# Designing a minibinder against a Fusobacterium phage portal protein

Our target is a phage portal protein from Fusobacterium, or possibly one domain of it. The site is mostly helical, with a few strand residues, and mixes hydrophobic side chains with polar and charged ones.

Target sequence: MSLTTFLKGNAKTIGVIEYAPSDRFLDEEGKPAKFKIRAISGKLDAQLRAQSQIKDLKSGAIDFDTNKYMALLMTTCISEPDLRNAELQDSYEVKNEVDLLEVMFTAGEYQRLLMKVQEVNGFTETYQEKVKQAKN

We start from this 77-residue minibinder: SSEEVEKVIEKLENLQKGKKGKYNAFQLYLAMTRVNMVVFQVNEIIKKEKLSVKQGKKLMALIMEEVLEEEEEKIKQ

Nothing here is measured in a lab: both the structures and the effect of each edit are computed predictions.

Binder helix 2 runs from the target's R49 and F64, past M70 and L114, to Y127. Helix 3 lies along the target's C-terminal stretch, from T126 to K135. Edits are always in the binder, and each mutant is built on and compared with the best design so far, the current lead.

## The middle of helix 2 and the start of helix 3

We begin with N36->K, which is expected to enhance affinity greatly. The asparagine, on helix 2, rests against the target's F64. Lysine keeps that contact and adds a salt bridge to the target's D63. Its shape probably suits the spot, with a hydrocarbon stem for the ring and a charged tip for the acid. This mutant becomes the current lead.

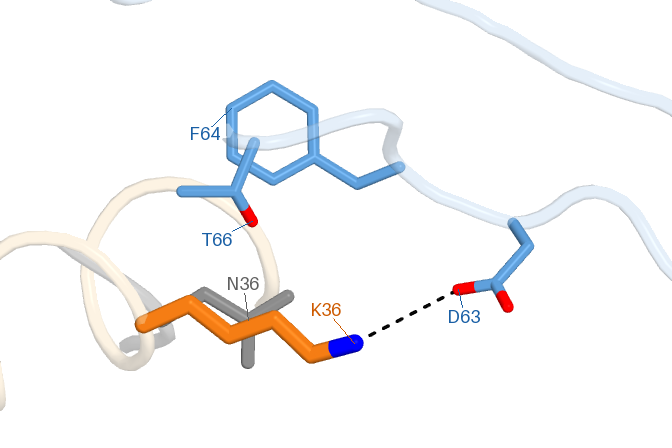
N36->K beside target D63, F64 and T66, with the old side chain gray, the new one orange and target residues blue. These views use one predicted model apiece and draw its polar contacts as dashes; a bond that most other predictions lack is treated as absent in the text.

With M37->I/L59->F, computed binding is essentially unchanged. On helix 2, isoleucine retains the target's F64 and Y69 but trades M70 for R49. On helix 3, phenylalanine adds the target's Y127 to leucine's contacts with K130 and V131. The edits may each be neutral or may cancel, and we keep the current lead.

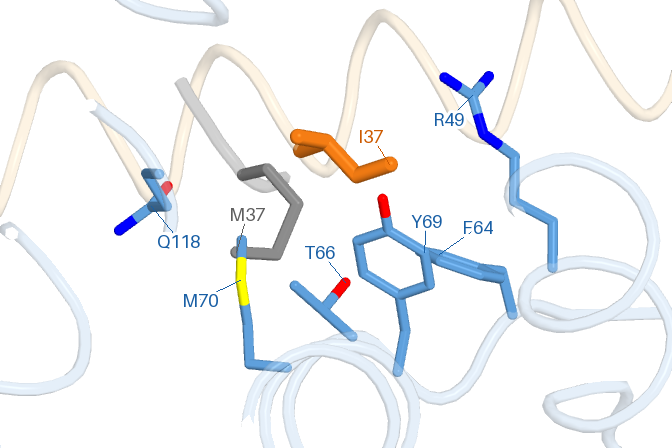
M37->I among target R49, F64, Y69 and M70.

Q55->E also makes no real difference in silico. The glutamine, on helix 3, lies against the target's K135. Glutamate touches both that lysine and A134 but forms no salt bridge, so opposite charges can be neighbours without pairing. The edit is not kept.

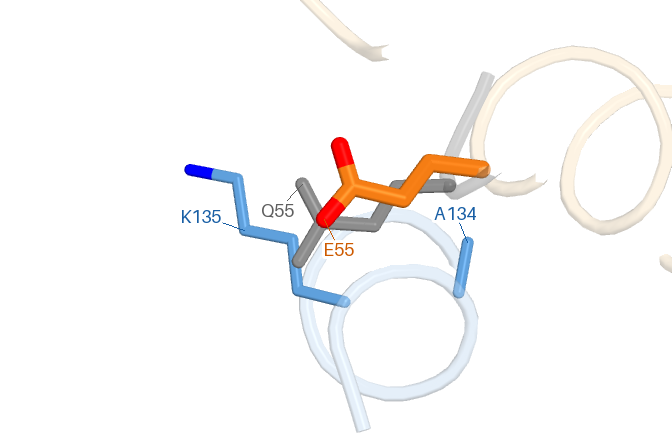
Q55->E next to target A134 and K135.

Next, F40->W/L59->F outperforms the current lead in silico. Where the binder's F40 touches only the target's L114, the larger tryptophan also reaches M70, M115 and Q118. The binder's F59 again picks up target Y127, while its E66 loses a salt bridge to target K130. Fuller coverage by tryptophan is a plausible explanation, but neither edit is tested alone. Both go into the current lead.

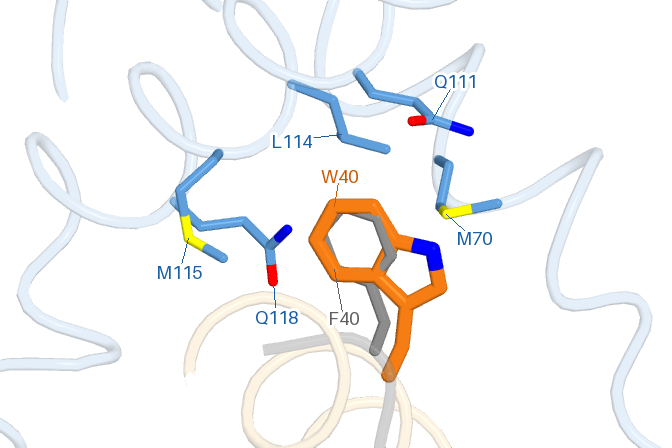
F40->W amid target M70, Q111, L114, M115 and Q118.

## Along helix 2 and its flanks

For V38->F/L51->A, computed binding goes down sharply. In the current lead, V38 only grazes the target's Y127, and the loop residue L51 leans on the target's K135. The mutant cannot be placed reliably on the target, so we have no new contacts to read. Crowding at position 38, lost loop packing, or both could be responsible.

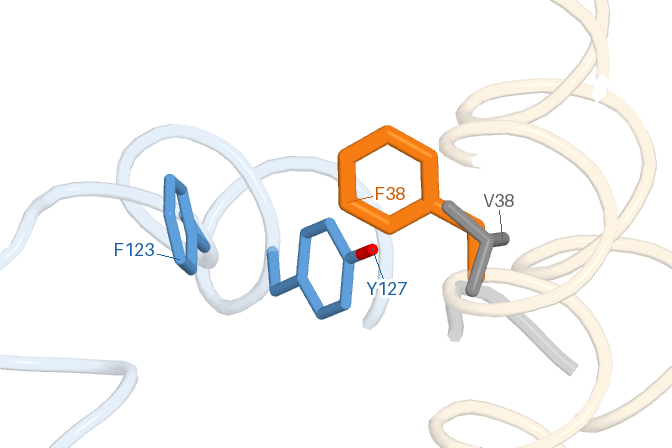
V38->F near target F123 and Y127, with the mutant overlaid on the earlier pose.

V42->F is expected to reduce affinity. Valine makes marginal contact with the target's Y127, and phenylalanine finds no lasting partner. Nearby, the binder's W40 loses the target's M115 and Q118 and meets T66 instead. The added bulk seems to shift how the helix sits.

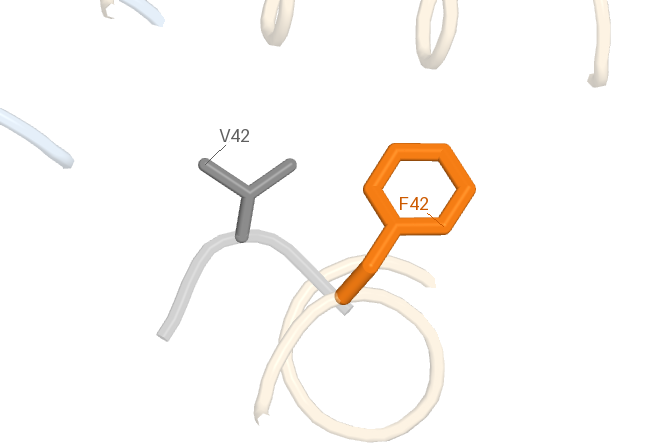
V42->F, with the old binder overlaid on the new pose and no target residue near enough to draw.

The mutant E13->R/T33->S leaves predicted affinity about where it is. Position 13, on helix 1, has no consistent target contact with either side chain. Serine, like threonine, hydrogen-bonds to the target's R49 and touches F64, which suggests that threonine's methyl group is dispensable. The current lead stays.

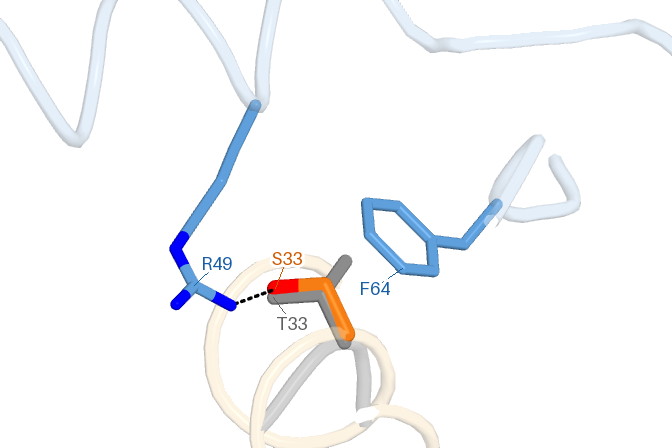
T33->S with target R49 and F64.

Computed binding holds steady for E44->V as well. Glutamate sits against the target's M115, and valine keeps that contact while adding Q111. The negative charge appears unnecessary, but the extra contact brings no clear benefit, and we leave the edit behind.

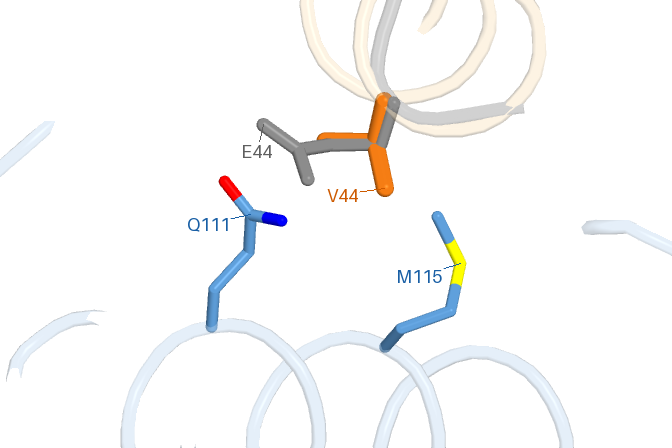
E44->V beside target Q111 and M115.

Y29->N/V38->Y underperforms badly in silico. The binder's Y29 hydrogen-bonds to the backbone of target R49 and nestles among R49, Q53, I62 and F64, a span that asparagine is probably too small to cover. However, the mutant has no dependable modelled position, and it again puts a ring at position 38. We cannot separate the two effects.

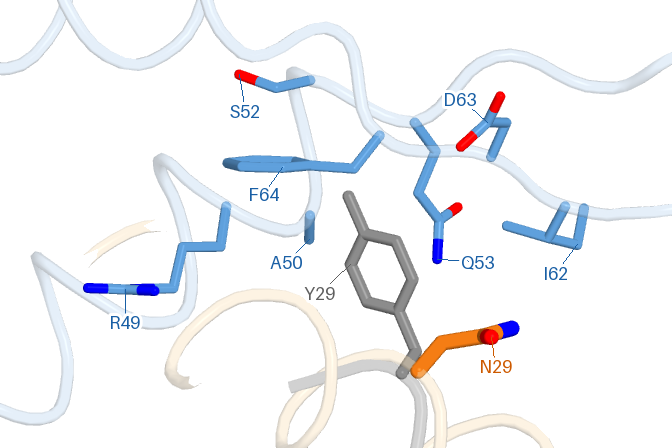
Y29->N near target R49, Q53, I62 and F64, with the mutant overlaid on the earlier pose.

With M37->E, computed binding goes down. Methionine lies against the target's F64, Y69 and M70. Glutamate keeps M70, touches F123 and forms a salt bridge with R49, but gives up F64 and Y69. The salt bridge probably fails to repay the cost of putting a charge in this hydrophobic patch. That fits the earlier mutant carrying nonpolar isoleucine here, which holds its ground.

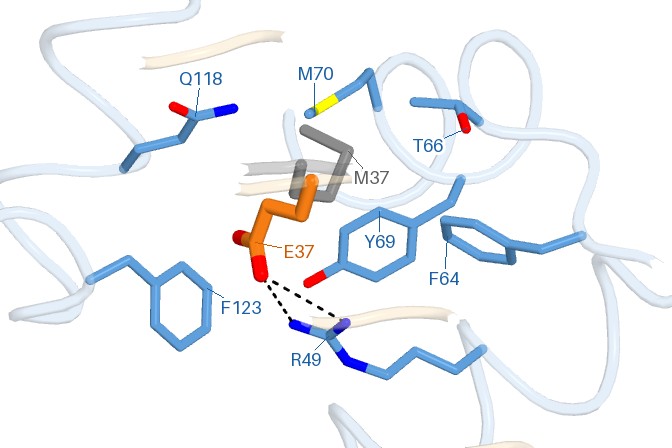
M37->E among target R49, F64, Y69, M70 and F123.

## Facing the target's C-terminal helix

L62->E/I63->M is expected to reduce affinity. The binder's L62 rests on the target's K130 and Q133, which glutamate only brushes. Methionine preserves isoleucine's contacts with target Y127 and K130, but the binder's E66 loses its packing against T126 and K130. Helix 3 may be seated more loosely, through either edit or both.

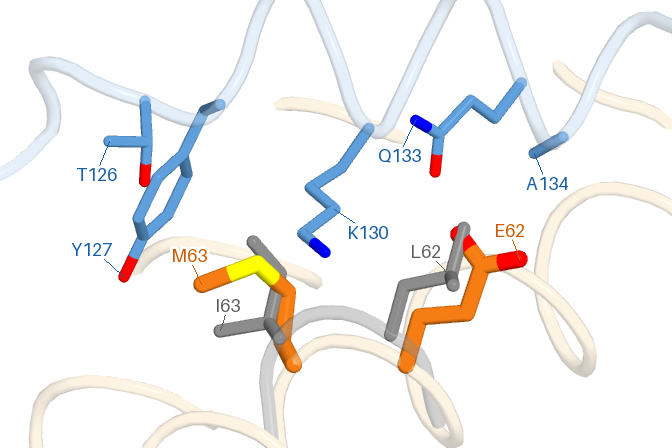
L62->E/I63->M facing target T126, Y127, K130 and Q133.

I63->V performs on a par with the current lead in silico. The smaller valine still reaches the target's Y127 and K130, and the binder's E66 regains its salt bridge to K130. A shorter branched hydrophobe seems sufficient here, though it is not adopted.

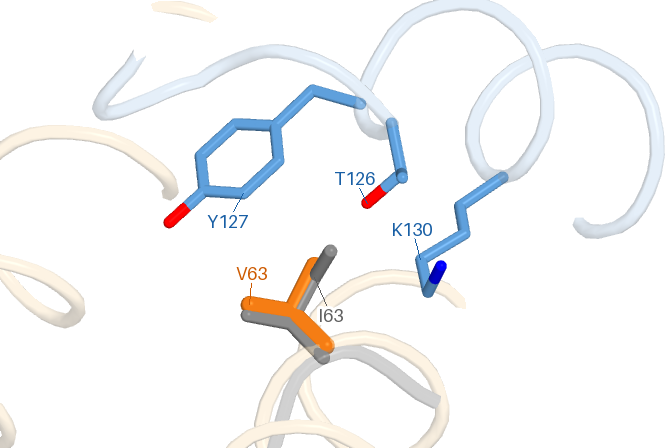
I63->V with target T126, Y127 and K130.

Q55->E returns, now alongside W40 and F59, and computed binding stays level. This time glutamine touches the target's A134 and K135, while glutamate touches only K135. Again no salt bridge appears, and glutamine stays.

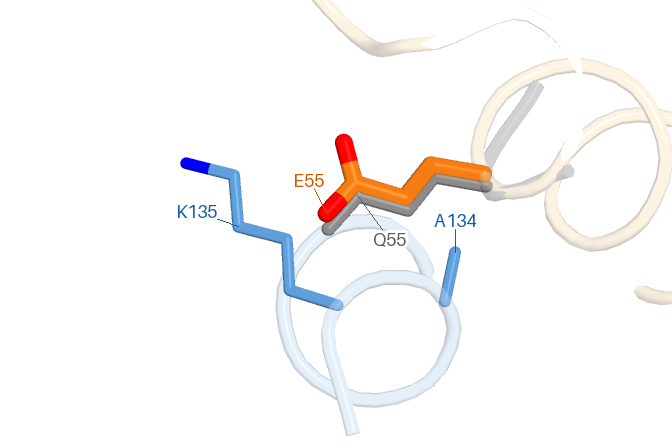
Q55->E alongside target A134 and K135.

Now take I45->L, for which computed binding goes down steeply. Isoleucine, on helix 2, presses against the target's Y127, whereas the leucine mutant yields no trustworthy arrangement of the complex. These side chains are isomers that differ in where they branch. We can infer that exact shape matters here, although the contacts cannot show why.

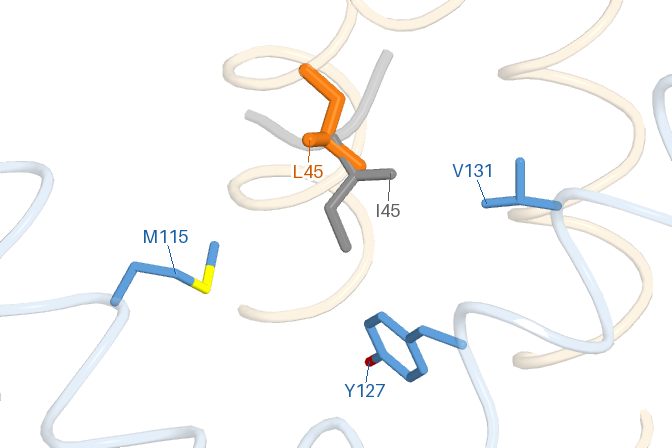
I45->L near target M115, Y127 and V131, with the mutant overlaid on the earlier pose.

I45->V/I63->K underperforms by a wide margin in silico. Both positions still touch the target's Y127, and lysine keeps K130 and adds a hydrogen bond to T126. Elsewhere, new hydrogen bonds appear, but the binder's E49 loses its salt bridge to target K135. The contacts do not readily explain so large a drop. Valine may fit less snugly, or lysine may be repelled by the target's K130.

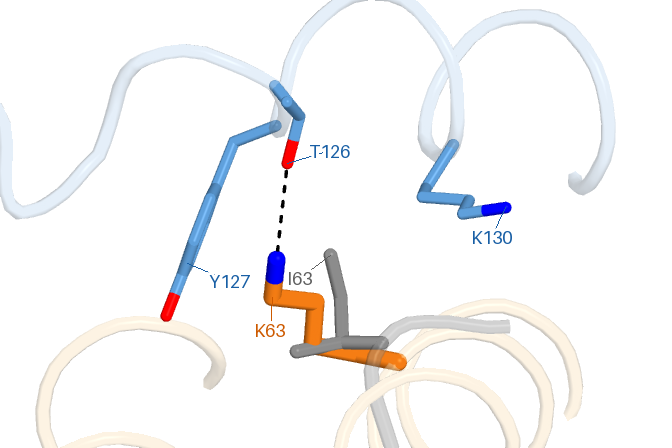
I63->K beside target T126, Y127 and K130.

## The front and centre of helix 2

F26->S/Q41->Y is expected to reduce affinity substantially. Serine gives up phenylalanine's contact with the target's A50. Tyrosine retains glutamine's packing partners, adds the target's M115 and hydrogen-bonds to E119, but loses the hydrogen bonds to Q118 and Y127. Either the hydrophobic loss or the polar one could matter.

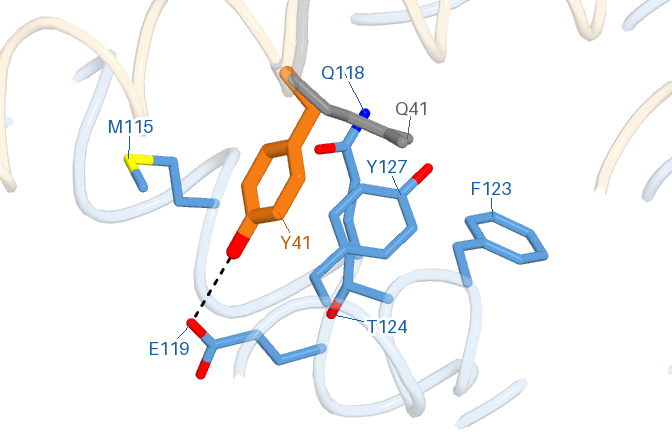
Q41->Y among target M115, Q118, E119, T124 and Y127.

With L30->T, computed binding goes down a long way. Leucine covers the target's A46 and R49, while the shorter, more polar threonine scarcely reaches R49. The binder's F26 also loses target A50, and its M37 loses target F64. Leucine therefore seems to help seat this whole end of helix 2.

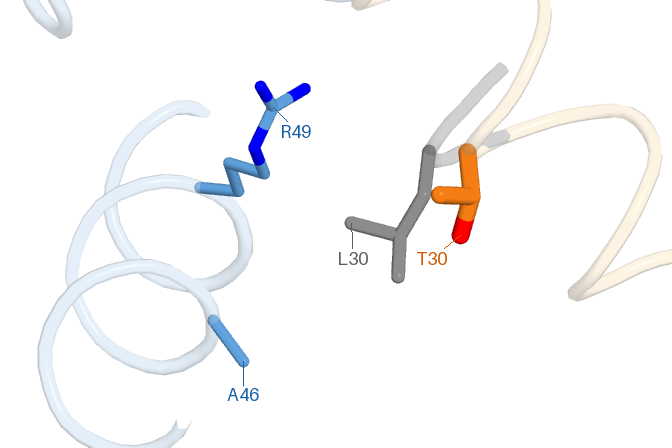
L30->T next to target A46 and R49.

## The whole interface

The best design overall carries N36->K/F40->W/L59->F. It far outperforms the starting design in silico, and its interface is predicted with confidence.

Final sequence: SSEEVEKVIEKLENLQKGKKGKYNAFQLYLAMTRVKMVVWQVNEIIKKEKLSVKQGKKFMALIMEEVLEEEEEKIKQ

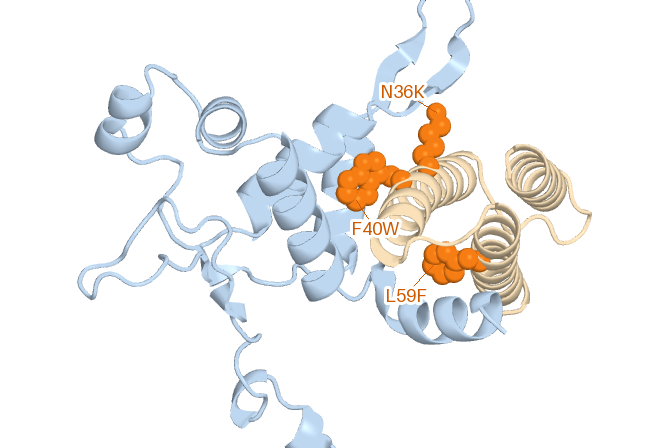
The final complex, with the target pale blue, the binder pale orange and the side chains from N36->K/F40->W/L59->F as orange spheres.

So what does this target want? Along binder helix 2, the predictions favor leucine at 30 against target A46 and R49, lysine at 36 to pair with target D63, a nonpolar side chain at 37, and isoleucine at 45 against target Y127. As a pair, they favor tryptophan at 40 over the target's M70, L114 and M115, and phenylalanine at 59 on its C-terminal helix.

With less certainty, because the evidence comes from paired edits, they favor keeping the binder's aromatic F26 and Y29, its hydrogen-bonding Q41, and the hydrophobic L51 and L62. There is latitude at binder positions 44 and 55, while a small hydroxyl side chain appears to serve at 33 and a branched hydrophobe at 63.

The predictions argue against a negative charge at binder position 37, threonine at 30, a bulky ring at 42 and possibly at 38, and even the seemingly conservative leucine at 45.